The starting design is a 65-residue minibinder that lays its second strand alongside a strand of its target, a GNAT family acetyltransferase from Alphaproteobacteria.

Target sequence: MSTDTLTFRPIEDGDIEDVVALWQRCDLTRPWNDPAKDIAFARAQPNADILLGILDGRIAASVMVGHDGHRGIVYYVAVDPDHRRKGLGRQVMQAAEAWLVERGVWKLNLVVRPENEGVRSFYEQLGYEVEPRLNMARRLIDQDTDRDGKGRPAYSSDS

Starting design: EKIYTVVSNFRIGGRPMIKVIPAFSYEGLVKKVERFLESIKDSADNYEEVLRNAYRTLDKIKKAQ

The predicted pose of the binder on its target:
Amino acid sequence: MSTDTLTFRPIEDGDIEDVVALWQRCDLTRPWNDPAKDIAFARAQPNADILLGILDGRIAASVMVGHDGHRGIVYYVAVDPDHRRKGLGRQVMQAAEAWLVERGVWKLNLVVRPENEGVRSFYEQLGYEVEPRLNMARRLIDQDTDRDGKGRPAYSSDS
Amino acid sequence: EKIYTVVSNFRIGGRPMIKVIPAFSYEGLVKKVERFLESIKDSADNYEEVLRNAYRTLDKIKKAQ
Repeated sequence: MSTDTLTFRPIEDGDIEDVVALWQRCDLTRPWNDPAKDIAFARAQPNADILLGILDGRIAASVMVGHDGHRGIVYYVAVDPDHRRKGLGRQVMQAAEAWLVERGVWKLNLVVRPENEGVRSFYEQLGYEVEPRLNMARRLIDQDTDRDGKGRPAYSSDS
Repeated sequence: EKIYTVVSNFRIGGRPMIKVIPAFSYEGLVKKVERFLESIKDSADNYEEVLRNAYRTLDKIKKAQ
């Protein structure tokens, strides 16, 4: 069986182009989102970071991990498609969980679209449980006032 | 089949890092963890803390066997 193991480190300025490319290959970007702005925003926060999983000197995985002063959350959980079926998704979540535990966070919440059975199964196999809840959201910024050539504000799974 | 541990918050050049270590047995896991710890001994800013935490984690894994 595979013995591939990831070392995780924080994202650095020189990684940004490659990380965006990874997210695009994983279909985690949208035309109206600016992933570079998402990266910059997360990096500016003391309670968030972007961890890169390194395999053989290359970026093979990523996770944006953070907490809201209470509970943890992840976004941009990515494994390079060239490294599928090597157990790297489990390692990504183990790194995110360790990052949170080190900071005193004992529960990690995430959101999965109900029709995405594959993603739900992935997390259930890692020990995550479905908690029935209504996710409610309100847009706080008027997208129509953003005229700098960008589309709507970055989509967030803030549910 | 595989068991895992995480060596977390080892700081190299001030950067907090995380290593995920899989093995097929507890004994194999201990050997891999010890090899990894030796590899960062001279570079990790907080080595003594990382060492203590890694062995504490291994002890928890042993008791769960």

All structures and binding effects here come from computation rather than experiment. Binder Ile18 and Val20 make backbone hydrogen bonds with target Phe8 and Leu6, while their side chains and the binder's first strand meet a neighboring target helix. Each mutant carries replacements in the incumbent, the best binder so far.

Q: What follows from changing tyrosine 4 to asparagine and proline 16 to tyrosine? Tyr4 rests against target Arg90 and Gln94, Pro16 against target Pro10.

A: The predicted effect is strongly negative, and no reliable binding arrangement emerges. Losing either ring could be responsible.

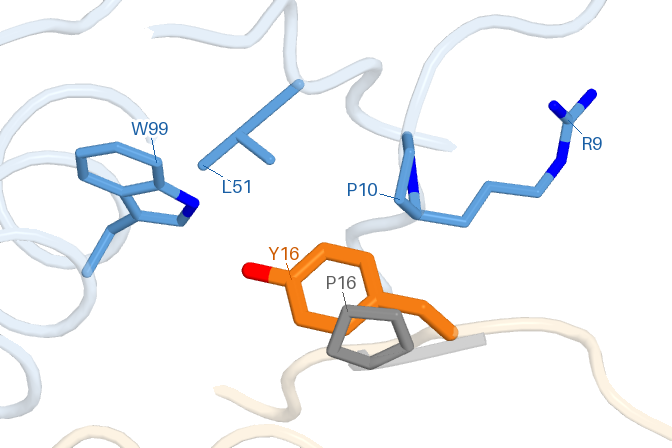
Proline 16 to tyrosine, old side chain gray and new orange, with target Arg9, Pro10, Leu51 and Trp99 in blue. In every panel, a dashed line is a polar contact in that particular model; the description keeps to bonds found in a majority of the models.

Q: Loop residue Lys2 grazes target Thr3. What about lysine 2 to tryptophan?

A: This is predicted to weaken binding. Tryptophan makes fuller contact with Thr3, which leaves the loss unexplained.

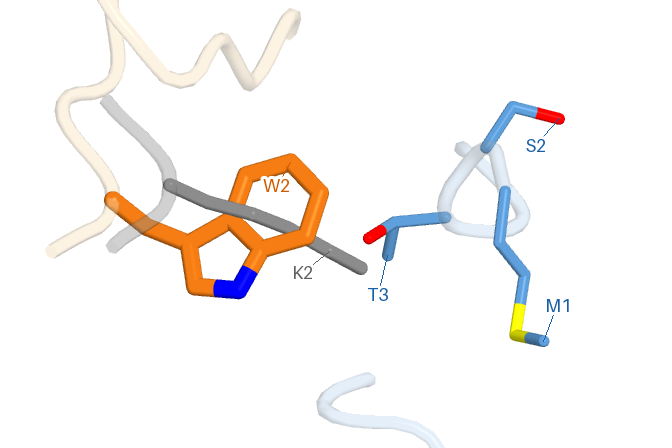
Lysine 2 to tryptophan, near target Met1, Ser2 and Thr3.

Q: How do isoleucine 18 to tyrosine and lysine 19 to tyrosine fare together? Ile18 nestles against target Ala95 and Trp99; Lys19 hydrogen-bonds to target Thr7.

A: Predicted binding weakens sharply, with no dependable pose. Tyrosine may be too bulky at 18, though either replacement could be at fault.

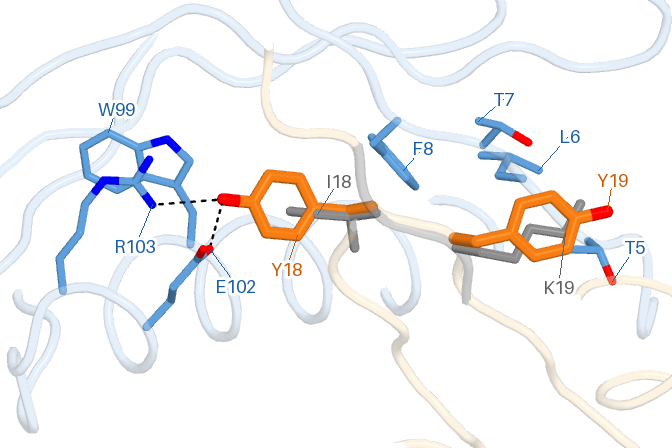
Isoleucine 18 and lysine 19 to tyrosine, with target Thr7, Phe8 and Trp99.

Q: And isoleucine 18 to leucine, at that same site beside target Ala95 and Trp99?

A: The predicted effect is neutral. Leucine keeps the backbone bond and touches target Phe8 and Ala95, although binder Val20 loses its backbone bond. Similar size and hydrophobicity probably suffice.

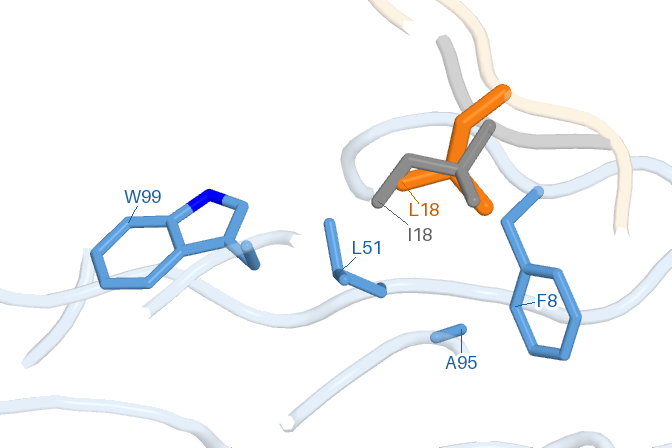
Isoleucine 18 to leucine, with target Phe8, Ala95 and Trp99.

Q: What does isoleucine 18 to methionine do on this nonpolar patch?

A: Predicted binding is about unchanged. Methionine retains the backbone bond and meets target Ala95 and Ala98, suggesting that the site accepts several nonaromatic, hydrophobic shapes.

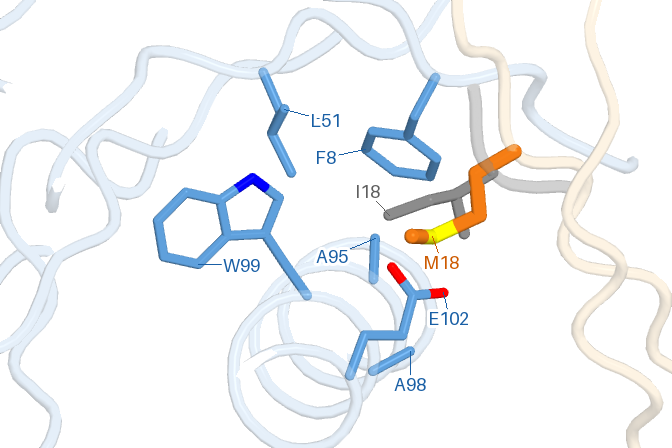
Isoleucine 18 to methionine, with target Phe8, Ala95, Ala98 and Trp99.

Q: Ser8 skims target Ala98 and Glu102, and Ile21 skims target Thr5. What comes of serine 8 to tyrosine with isoleucine 21 to glutamine?

A: The prediction hardly moves. Tyr8 finds no lasting contact and Gln21 only brushes Thr5, so both strand positions seem peripheral.

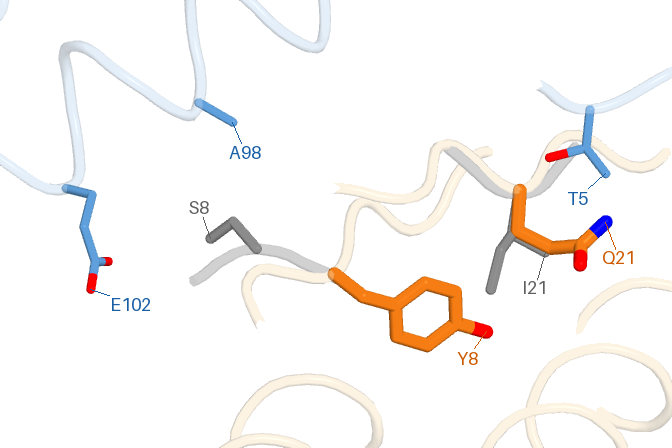
Serine 8 to tyrosine and isoleucine 21 to glutamine, with target Thr5, Ala98 and Glu102.

Q: What about valine 20 to methionine with phenylalanine 24 to serine? Val20 sits among target Phe8, Gln91 and Gln94; loop residue Phe24 grazes target Thr3.

A: The pair is predicted to weaken binding greatly. Without a reliable pose, contacts cannot say why.

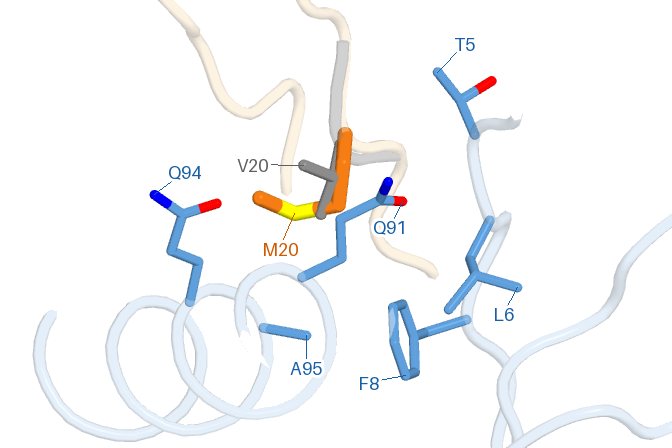
Valine 20 to methionine, with target Phe8, Gln91 and Gln94.

Q: Asn9 hydrogen-bonds to target Glu102, and Lys19 to target Thr7. How does asparagine 9 to tyrosine with lysine 19 to leucine compare?

A: The predicted effect is neutral. Tyr9 lies against target Trp99 and Glu102 and hydrogen-bonds to Arg103, while Leu19 touches target Thr5 and Thr7. New contacts may offset the lost bonds.

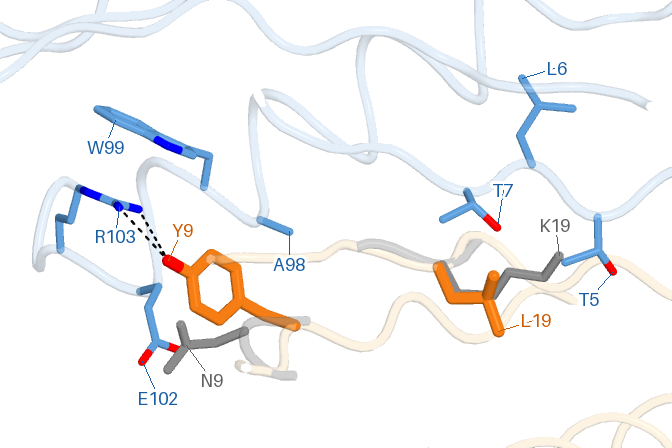
Asparagine 9 to tyrosine and lysine 19 to leucine, with target Thr7, Trp99, Glu102 and Arg103.

Q: What if tyrosine 4 to asparagine accompanies lysine 19 to tyrosine? Tyr4 touches target Arg90 and Gln94, and Lys19 target Thr7.

A: The predicted effect is strongly negative, with no trustworthy pose. Both replacements appeared in earlier unfavorable pairs, but neither has been isolated.

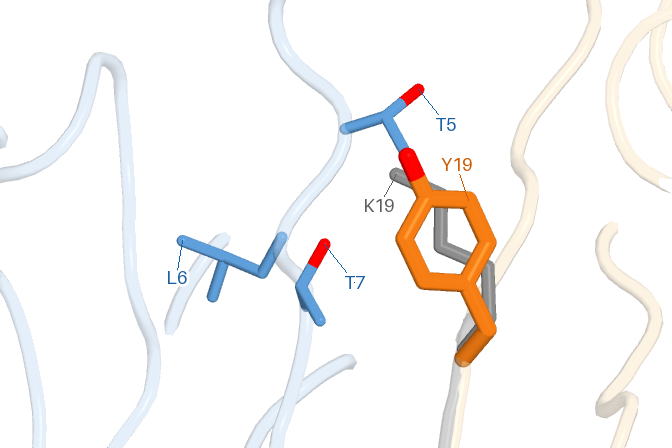
Lysine 19 to tyrosine, with target Thr5, Leu6 and Thr7.

Q: How does valine 20 to methionine fare alone, where valine meets target Phe8, Gln91 and Gln94?

A: It is enough to weaken predicted binding greatly. Methionine keeps the backbone bond and both glutamine contacts but loses Phe8. Compact, branched valine probably fits where a longer chain cannot.

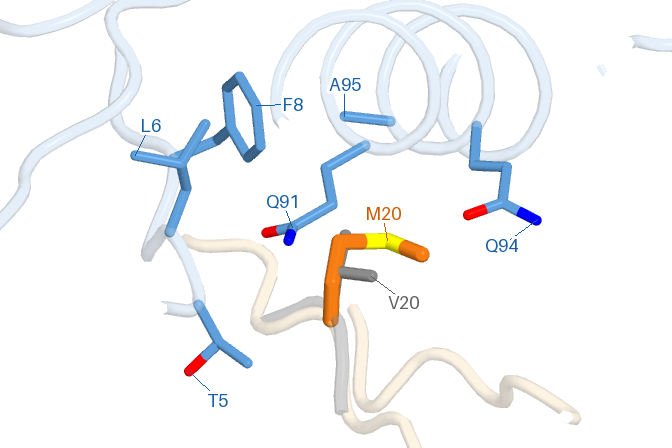
Valine 20 to methionine, with target Leu6, Phe8, Gln91 and Gln94.

Q: What follows from phenylalanine 24 to histidine with glutamate 34 to lysine? Phe24 brushes target Thr3; Glu34, in the binder's first helix, has no stable target contact.

A: The predicted effect is positive, and this mutant succeeds the starting design as incumbent. Neither new residue holds a target contact, so the cause is unclear and neither earns sole credit.

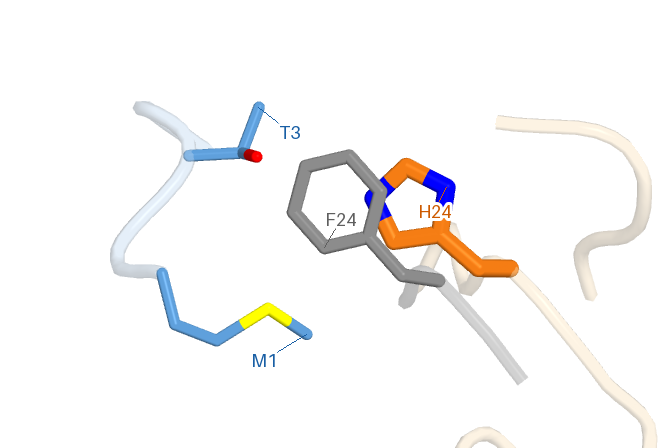
Phenylalanine 24 to histidine, near target Met1 and Thr3.

Q: Thr57, in the binder's second helix, makes no lasting target contact. What does threonine 57 to aspartate do?

A: It is predicted to strengthen binding and is carried forward. Asp57 also stays clear of the target, but binder Val7 takes over from Val6 against target Ala98, and binder Asn9 gains a hydrogen bond to that alanine's backbone. An indirect shift in seating may be responsible.

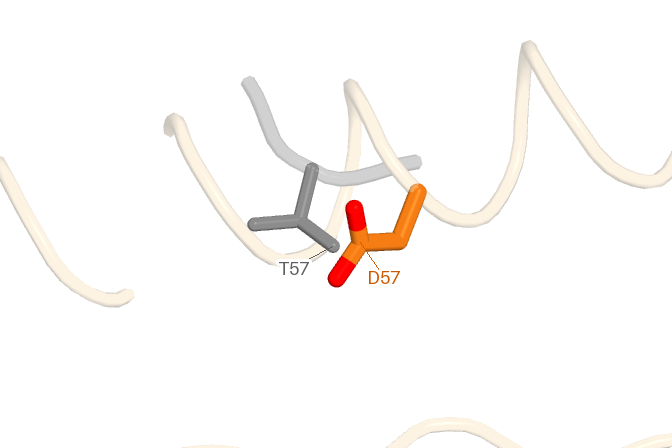
Threonine 57 to aspartate, with no target residue near enough to draw.

Q: In this incumbent, His24 rests on target Thr3. What about histidine 24 to arginine?

A: Predicted binding stays level, so histidine remains. Arginine keeps the contact and hydrogen-bonds to the backbone of target Met1, perhaps worth little at a potentially mobile chain end.

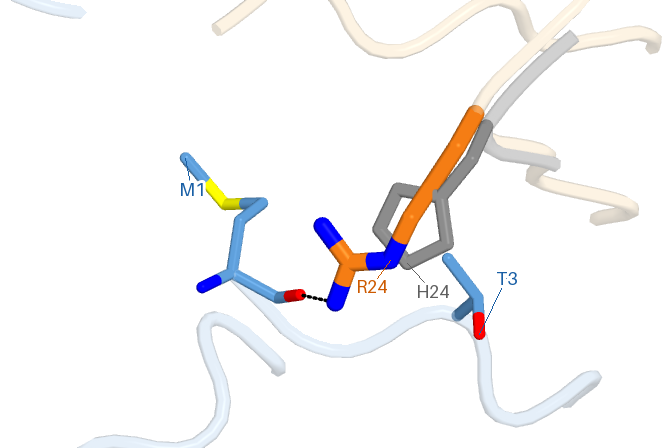
Histidine 24 to arginine, near target Met1 and Thr3.

Q: Second-strand Arg15 forms a salt bridge with target Glu12, close to the target's like-charged Arg9. How does arginine 15 to tyrosine fare?

A: The predicted effect is strongly negative. Tyrosine merely leans on Glu12, so losing the salt bridge may outweigh any relief from repulsion.

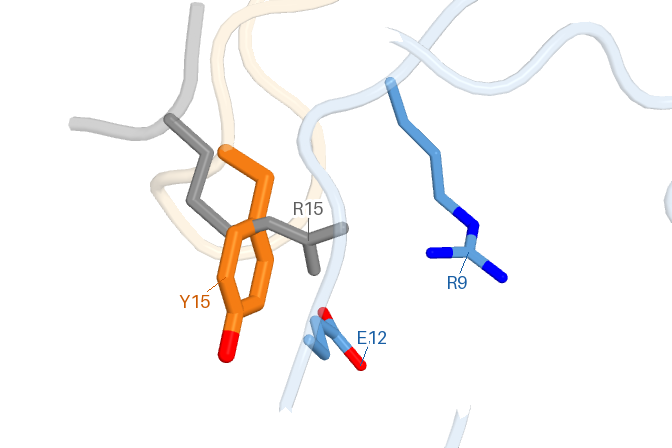
Arginine 15 to tyrosine, with target Arg9 and Glu12.

Q: Asn9 now bonds to the backbone of target Ala98 and touches Glu102. What comes of asparagine 9 to phenylalanine?

A: Predicted binding weakens sharply. The ring meets target Trp99 and Glu102, but the Ala98 bond disappears, as does binder Val20's backbone bond. Unlike the tyrosine tolerated in an earlier pair, phenylalanine has no polar group, which may matter here.

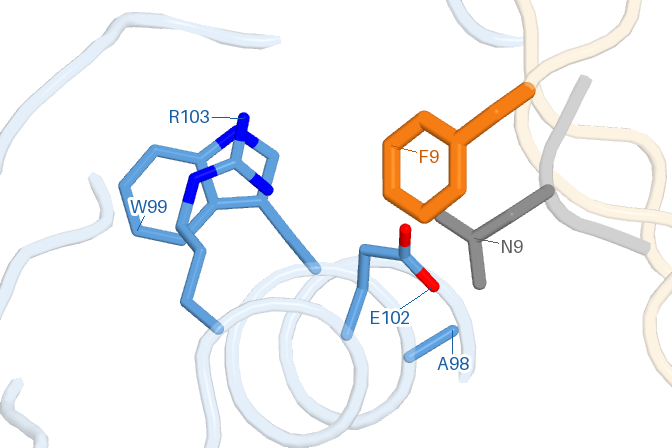
Asparagine 9 to phenylalanine, with target Ala98, Trp99 and Glu102.

Q: What if arginine 15 to tyrosine comes with phenylalanine 36 to tryptophan? Arg15 pairs with target Glu12; first-helix Phe36 has no stable target contact.

A: Together they are predicted to strengthen binding, and both are kept. Tyr15 now hydrogen-bonds to target Glu12 and lies against Arg9 and Pro10. Trp36 holds no target contact, yet it alone distinguishes this mutant from the unfavorable single replacement, so it may reposition the strand from within the binder.

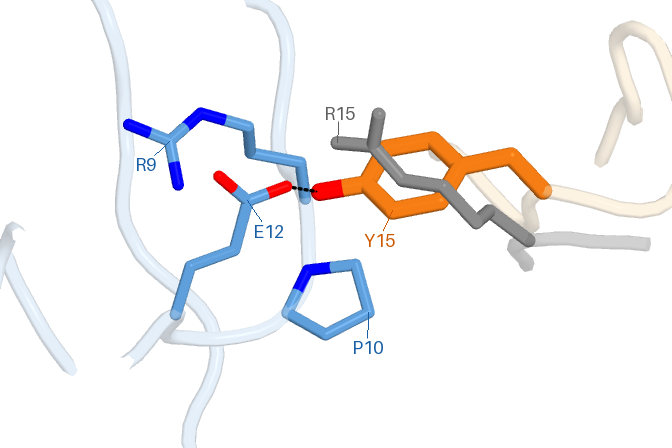
Arginine 15 to tyrosine, with target Arg9, Pro10 and Glu12.

That mutant is the best overall. It carries Tyr15, His24, Lys34, Trp36 and Asp57 and is predicted to bind far better than the start.

Final design: EKIYTVVSNFRIGGYPMIKVIPAHSYEGLVKKVKRWLESIKDSADNYEEVLRNAYRDLDKIKKAQ

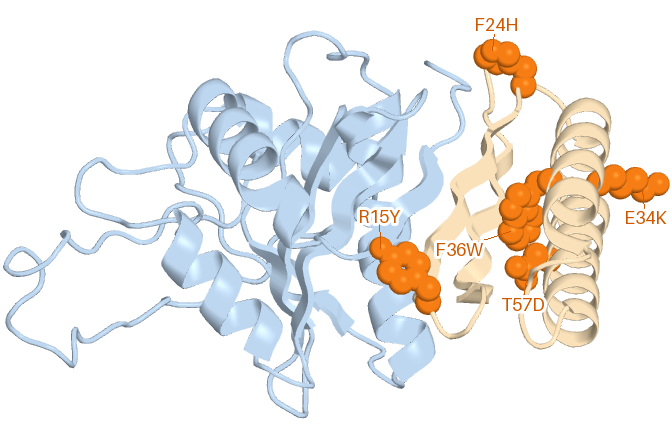
The final complex, target pale blue and binder pale orange, with side chains that differ from the start as orange spheres.

For this target, the predictions favor a binder strand paired with target Leu6 and Phe8, carrying compact valine at 20 and a medium-sized hydrophobic residue at 18. They favor a hydrogen-bonding side chain at binder position 9, facing the target helix, and a polar partner for target Glu12 at 15: arginine or, better, tyrosine accompanied by Trp36. Binder Pro16, Lys19 and Pro22 extend the contact surface, and replacements outside the interface also count.

The predictions argue against methionine at 20, phenylalanine at 9, tryptophan at 2 and unaccompanied tyrosine at 15. Asparagine at 4 and tyrosine at 16, 18 or 19 are also suspect, though seen only in pairs.